# Fitting a helical minibinder to the strands of a But2 domain

An exposed set of β-strands poses a mixed chemical problem. Valines and an aromatic ring lie among asparagines, glutamines and charged groups, so a binder must cover nonpolar surface while compensating polar groups for the water they lose. The site here belongs to the Ubiquitin 3 binding protein But2 C-terminal domain-containing protein from leotiomyceta, and its partner is an 82-residue minibinder.

Target sequence: MKQLLELSVMLAMTGATVSAAAIPAQKITLTRTNRNCDGSLASTTELNEPFGFANLVKPASGKVVAAVVLQGATPGATYKVRLVQAPKPSPCYDNIPSDTFITDGSGNGNINFQEPVDPSATAVFVALNNLANPNDDYFTTNPKNFPLSPRA

Starting binder: SEESEEEREIREAVEAVISAARDMKEALLRSEAKKEGARRVTKLTEDDKARLRPFFESLARPIFEGGPGEDEAERLLERLLQ

Modelled complex:
């Protein structure tokens, strides 16, 4: 029993590394949507108009990598960008000026970043907020378009 | 198929990085077309190339971590920049 439990712990750790299989890049549209920490839609001013995209990928190394391109947003604005591995406990947003870019005169900007996969997460979305107007000037990707766990 | 599991993972990683770089290139070209009032722009400006290169590098680094496939992805980027 003790030896089987120890082997089971090692197999479980090995099984966790097997579940880190790669997910190929997925281009996911940014829309004027705001989302709760579980990824559910909180508010929107326009559900379907595209404002750029995020390319999300999960390499075999067990990271989530995001390539984020915002287009046609507020010019000259500082956007904070977050990669949200949903669901997360609230609060999952803050206005600390990190992971930001300033849009150009056309309202365009981009940023890339990465973080380790959260083993409790079931999907990933990207959220952007204008730090000068975070509650009214926002964008997200839809987490339905980047699930981390296969559905049974 | 003669492709091993490791070879497939490398190929898929290269495809992921290049797909993202191609998407960024298309976004830059669409932005240039809007600025010029043109229906279509097919060639990146030098400023746009200077944006695309760091975008690619910051994406490729965490995916490859200096391992196999990085050189091929860089060669494919150079083709996209033409």
């Amino acid at each position: 029993m003790k030896q089987l439990l120890e082997l089971s712990v090692m197999l479980a750790m090995t099984g966790a590394t097997v579940s880190a299989a790669a997910i190929p890049a997925q281009k996911i549209t940014l829309t004027r949507t705001n989302r709760n920490c579980d990824g559910s839609l909180a508010s929107t001013t326009e559900l379907n108009e595209p404002f750029g995209f995020a390319n999300l990928v999960k390499p075999a190394s067990g990271k989530v990598v995001a390539a984020v391109v915002l287009q046609g947003a507020t010019p000259g604005a500082t956007y904070k960008v977050r990669l949200v591995q949903a669901p997360k406990p609230s609060p999952c947003y803050d206005n600390i000026p990190s992971d930001t870019f300033i849009t150009d005169g056309s309202g365009n900007g981009n940023i890339n970043f990465q973080e380790p996969v959260d083993p409790s997460a079931t999907a990933v979305f990207v959220a952007l907020n204008n730090l000068a107007n975070p509650n009214d000037d926002y964008f997200t990707t839809n987490p339905k378009n980047f699930p981390l766990s296969p559905r049974a | 198929s003669e492709e091993s599991e490791e070879e497939r993972e490398i190929r898929e990683a290269v495809e992921a990085v290049i797909s993202a770089a191609r998407d960024m290139k298309e976004a830059l070209l669409r932005s240039e077309a809007k600025k010029e009032g043109a229906r279509r722009v097919t060639k990146l400006t030098e400023d746009d190339k200077a944006r695309l290169r760091p975008f690619f590098e910051s994406l490729a680094r965490p995916i490859f971590e200096g391992g196999p496939g990085e050189d091929e992805a860089e060669r494919l980027l150079e083709r996209l920049l033409q």

All structures and binding outcomes here are computer predictions, with nothing measured. Every replacement is made in the binder, on the best design so far.

## D23L

Q: Which binds more strongly, D23L or the starting design?

A: The starting design is predicted to, by far. On helix 1, binder D23 forms a salt bridge with target K27, hydrogen-bonds to target N55 and rests against target F53. Leucine can make neither polar interaction, which may be why the variant cannot be placed reliably.

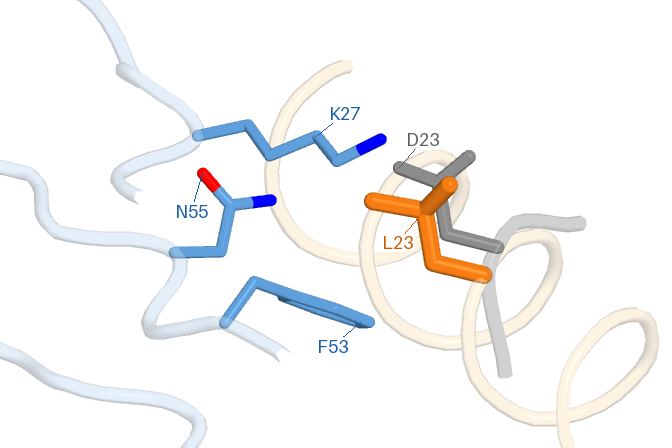
D23L beside target K27, F53 and N55, with the old side chain gray, the new one orange and target residues blue. Dashes in these pictures mark polar contacts in a single prediction; the text follows the consensus of the predictions, so the two can differ.

## S19E/M24F

Q: Would S19E/M24F be preferred for engaging the target?

A: Yes, it is predicted to bind better and becomes the best design so far. Position 19 on helix 1 has no lasting target contact before or after. Binder F24 lies against target V69 and N110, as methionine does. Its rigid ring may cover that patch better, though neither replacement is tested alone.

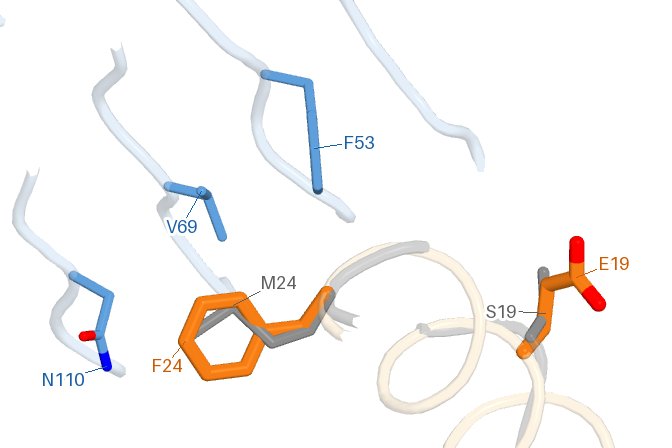
S19E/M24F with target F53, V69 and N110.

## F24H

Q: Does F24H do anything to binding?

A: Yes, it greatly weakens predicted binding, leaving no dependable pose. Histidine keeps a ring but is smaller and more polar, suggesting that the patch at target V69 and N110 favors nonpolar cover.

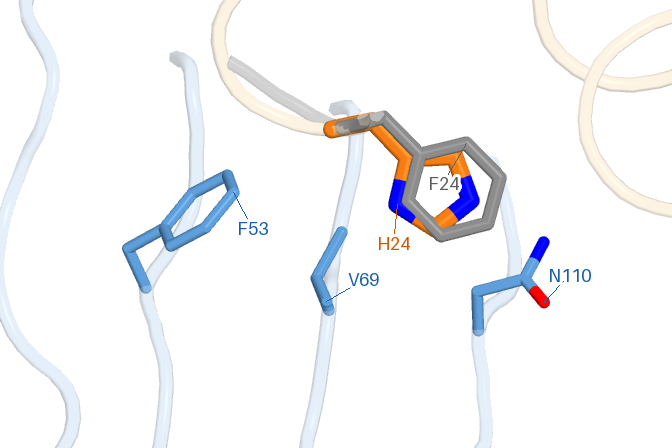
F24H, overlaid on the earlier pose, with target F53, V69 and N110.

## D23Y/R30V

Q: How does D23Y/R30V rank against the best design so far?

A: Far lower in predicted binding, with its placement uncertain. Binder R30 on helix 1 only grazes target Q71. Losing the aspartate that pairs with target K27 is the likelier cause, given D23L, but valine may contribute.

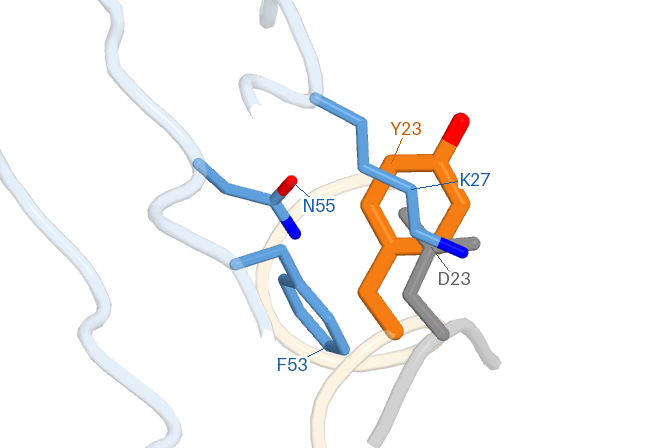
D23Y with target K27, F53 and N55.

## A20Q

Q: Is A20Q preferable to the best design so far?

A: No, it is expected to bind far more weakly, and no clear pose emerges. Binder A20 on helix 1 sits against target N55. Glutamine may bring an amide into that space without suitable hydrogen-bond partners.

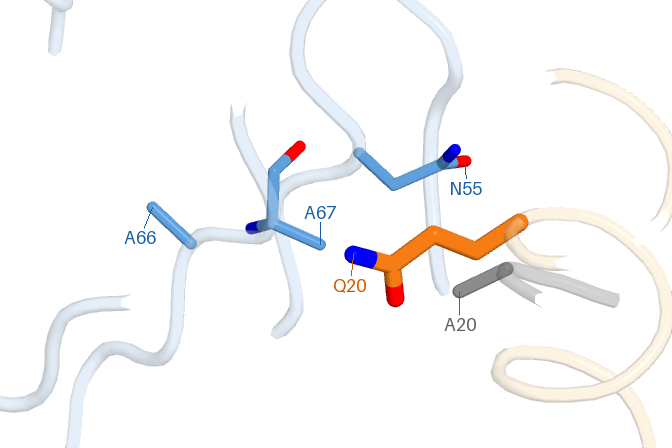
A20Q, overlaid on the earlier pose, with target N55, A66 and A67.

## D23F/S58T

Q: Does D23F/S58T affect binding?

A: Yes, computed binding falls sharply and the docking is unreliable. Phenylalanine cannot reproduce aspartate's polar bonds to target K27 and N55. On helix 2, threonine adds a methyl group where binder S58 hydrogen-bonds to target N112, but its own effect is unknown.

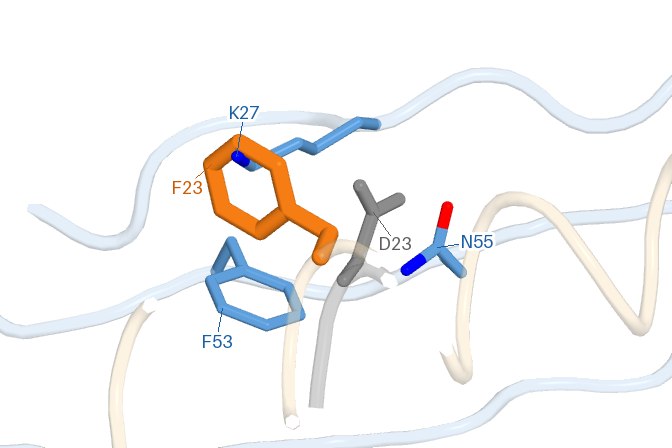
D23F, overlaid on the earlier pose, with target K27, F53 and N55.

## P62L

Q: Which holds the target more strongly, P62L or the best design so far?

A: P62L is predicted to be far stronger and is carried forward. Proline at this helix 2 position touches target Q114 and has a backbone hydrogen bond with target K63. Leucine keeps both and also reaches target V65, N112 and F113, while binder L59 gains contact with target N112. The broader packing plausibly explains the gain.

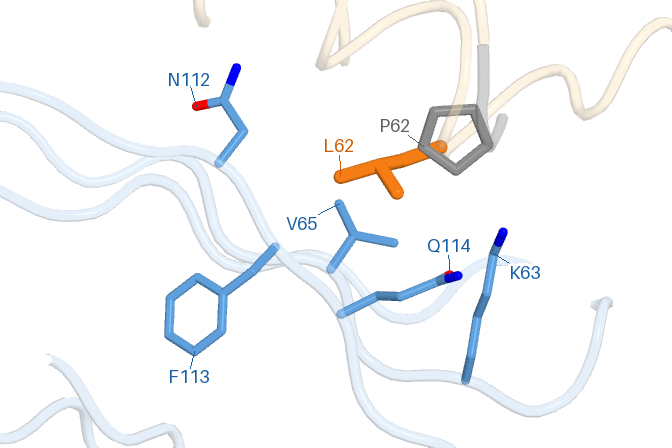
P62L with target K63, V65, N112, F113 and Q114.

## K35N/L62I

Q: Would K35N/L62I engage the target better?

A: No, predicted binding is much poorer, with no trustworthy pose. Binder K35 on helix 1 only brushes target S106. Isoleucine branches nearer the backbone than leucine and may fit poorly around target V65 and F113, though either replacement could be responsible.

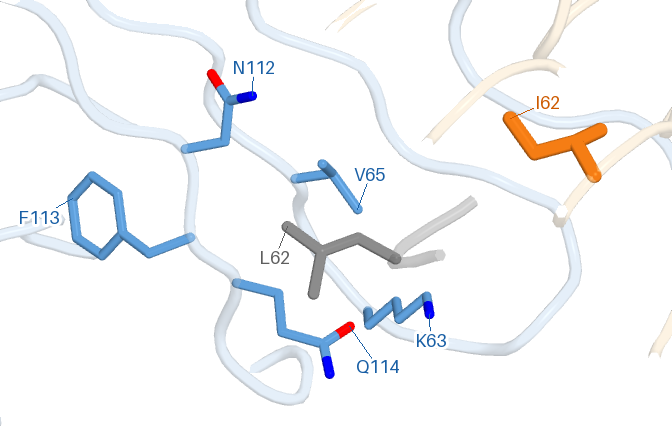
L62I, overlaid on the earlier pose, with target K63, V65, N112, F113 and Q114.

## A13N/A20M

Q: Does A13N/A20M change binding at all?

A: Not really: it is predicted to be neutral and is not kept. On helix 1, binder N13 gains a faint contact with target P59, and M20 reaches target A25 and V57 as well as N55. Meanwhile binder D23 loses its salt bridge, and L59 loses contact with target A67 and N112. Gains and losses may cancel, and size alone seems not to explain A20Q.

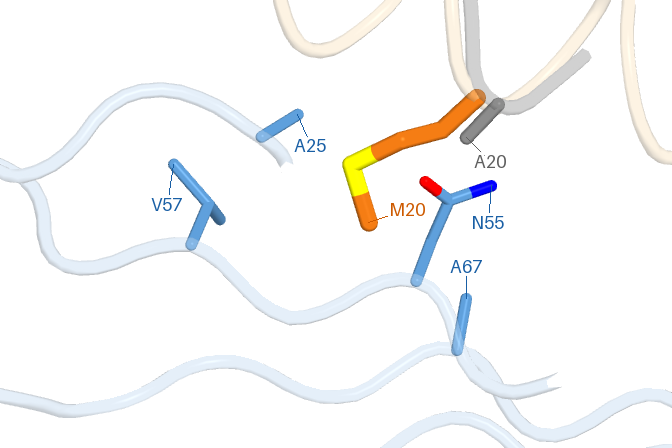
A20M with target A25, N55, V57 and A67.

## E9I

Q: Where does E9I stand against the best design so far?

A: Far below it in predicted binding. Binder E9 on helix 1 hardly reaches target A60, whereas isoleucine settles against it, and binder F55 gains contact with target V69. These added contacts do not explain the loss.

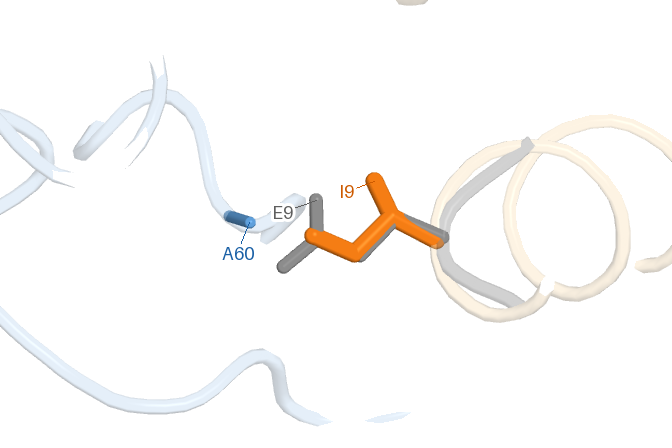
E9I with target A60, the old binder overlaid on the new pose.

## R30A/E32R

Q: Would R30A/E32R be the preferred binder?

A: No, it is computed to bind far worse and cannot be docked with confidence. Neither original helix 1 residue holds a steady target contact in the best design so far, so contacts offer no explanation. Altered charge interactions within the binder are one possibility.

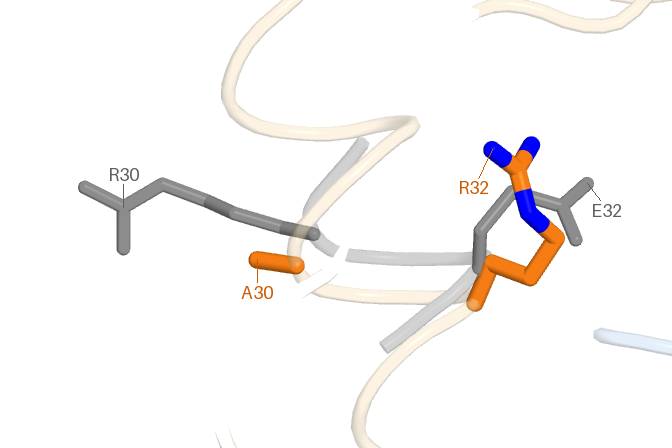
R30A/E32R, overlaid on the earlier pose, with no target residue close enough to draw.

## F55M/L59I

Q: Does F55M/L59I make a difference to binding?

A: Yes, predicted binding drops steeply and the pose becomes uncertain. On helix 2, binder F55 and L59 both press on target A67 and N112, and F55 has a backbone hydrogen bond with the latter. Both replacements stay nonpolar, so shape probably matters at one or both positions.

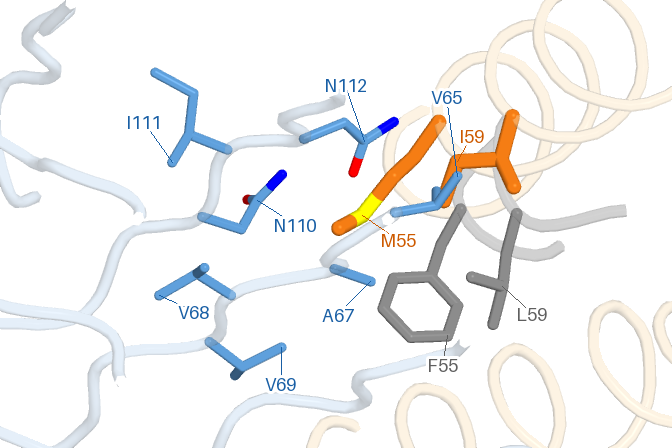
F55M/L59I with target V65, A67, V69, N110 and N112.

## E74R

Q: Which is the stronger binder, E74R or the best design so far?

A: Neither; they are predicted to be equivalent, and E74 stays. This helix 3 position makes no steady target contact with either side chain, which may be why it tolerates reversed charge.

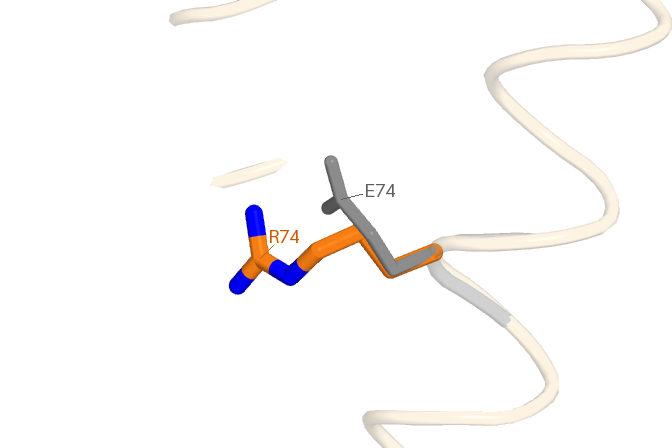
E74R, the old binder overlaid on the new pose, with no target residue close enough to draw.

## I63S

Q: Is I63S a better choice for engaging the target?

A: No, its expected binding is far weaker, without a reliable placement. Binder I63 on helix 2 covers target V65, and a small polar serine probably gives up that hydrophobic contact.

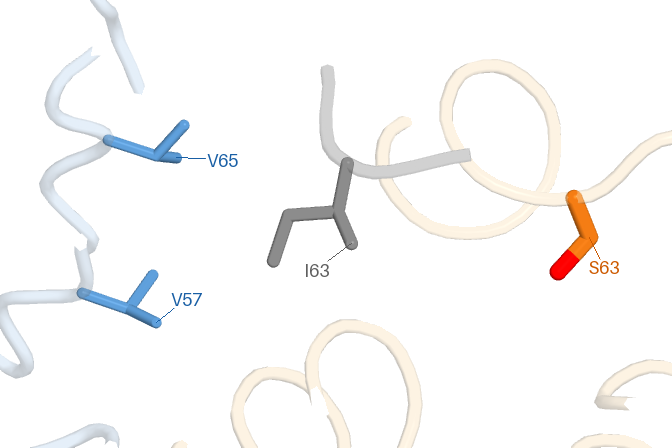
I63S, overlaid on the earlier pose, with target V57 and V65.

## G67R

Q: Does G67R have any effect on binding?

A: Not really; predicted binding is about the same, and glycine stays. Neither residue at this loop position holds on to the target. Binder E65 gains a hydrogen bond to target S61, with no evident benefit.

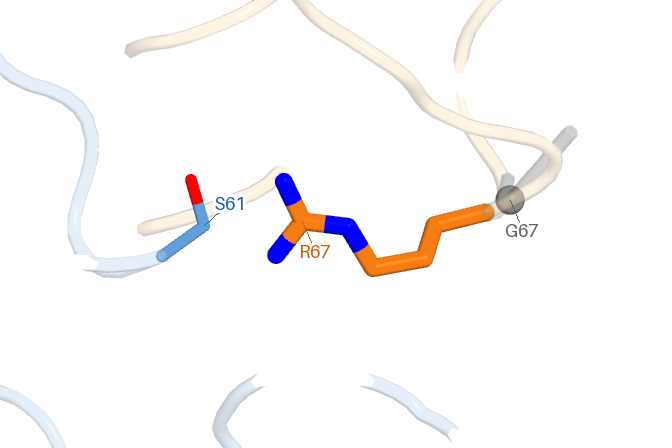
G67R with target S61.

## E9P/A20G

Q: How does E9P/A20G compare with the best design so far?

A: Its modelled binding is far weaker, and the pose shifts. Binder position 9 loses its faint contact with target A60, and G20 only skims target N55. Binder S58 loses its hydrogen bond to target N112, although F55 gains contact with target N110. Proline and glycine both tend to destabilize helices, so either could disturb helix 1.

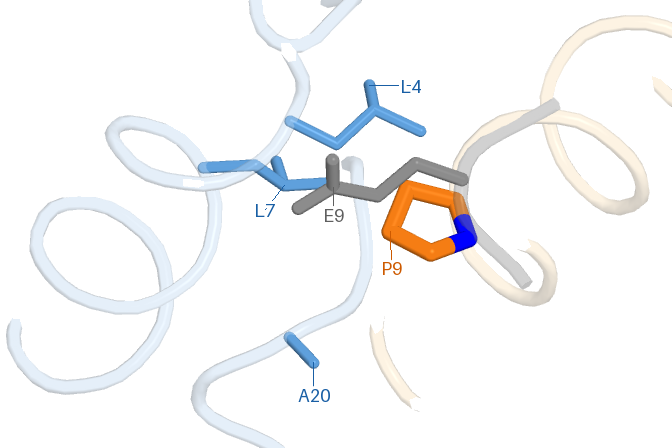
E9P with target L4, L7 and A20, the old binder overlaid on the new pose.

## F24V/L62V

Q: Would F24V/L62V be favored over the best design so far?

A: No, it is predicted to bind much less well, with no convincing pose. Valine may be too short to replace binder F24 against target V69 and N110, or binder L62 against target V65 and F113. The two effects cannot be separated.

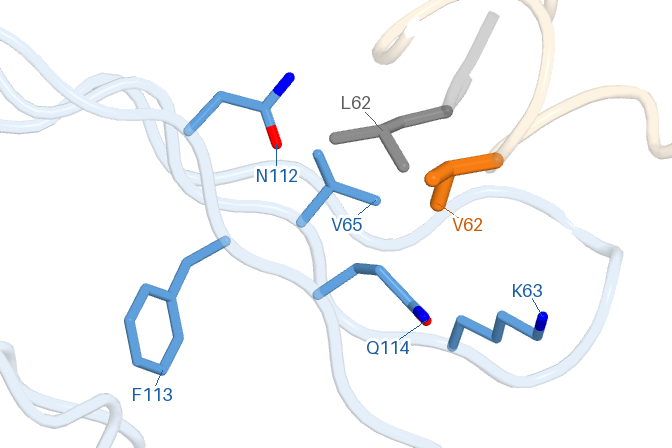
L62V with target K63, V65, N112, F113 and Q114.

## S19E/M24F/P62L and what the target wants

The best design overall carries S19E/M24F/P62L. It is predicted to bind far better than the start, with a confidently modelled interface.

Final binder: SEESEEEREIREAVEAVIEAARDFKEALLRSEAKKEGARRVTKLTEDDKARLRPFFESLARLIFEGGPGEDEAERLLERLLQ

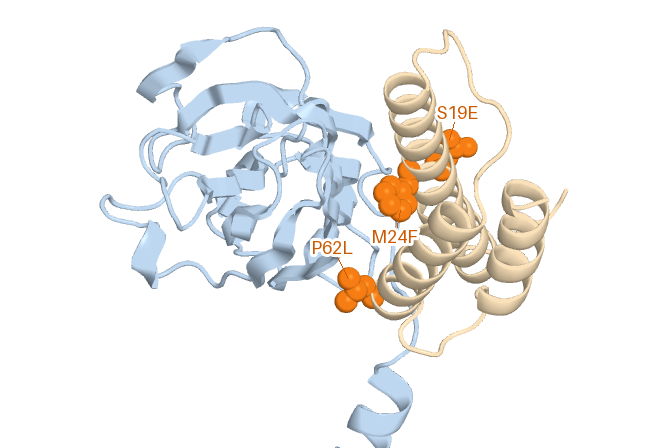
The final complex, with the target pale blue, the binder pale orange and the S19E/M24F/P62L side chains as orange spheres.

The predictions favor nonpolar side chains of the right shape across the target's strands: binder F24 on target V69 and N110, binder F55 and L59 on target A67 and N112, and binder L62 and I63 around target V65. Leucine at 62 is the clearest single gain.

They also favor aspartate at binder position 23, paired with target K27 and N55. Binder S31, R51, S58 and E65 add polar links to target N108, D104, N112 and K63 respectively, though none is tested alone. Alanine suits binder position 20, and methionine is tolerated there alongside A13N.

The predictions argue against trading binder D23 for a nonpolar or aromatic residue, and against polar replacements at 20, 24 or 63. Evidence from paired replacements also cautions against β-branched residues at 24, 59 and 62, and helix breakers in helix 1. Extra contacts alone do not ensure better predicted binding, and positions with little target contact are not always free to change.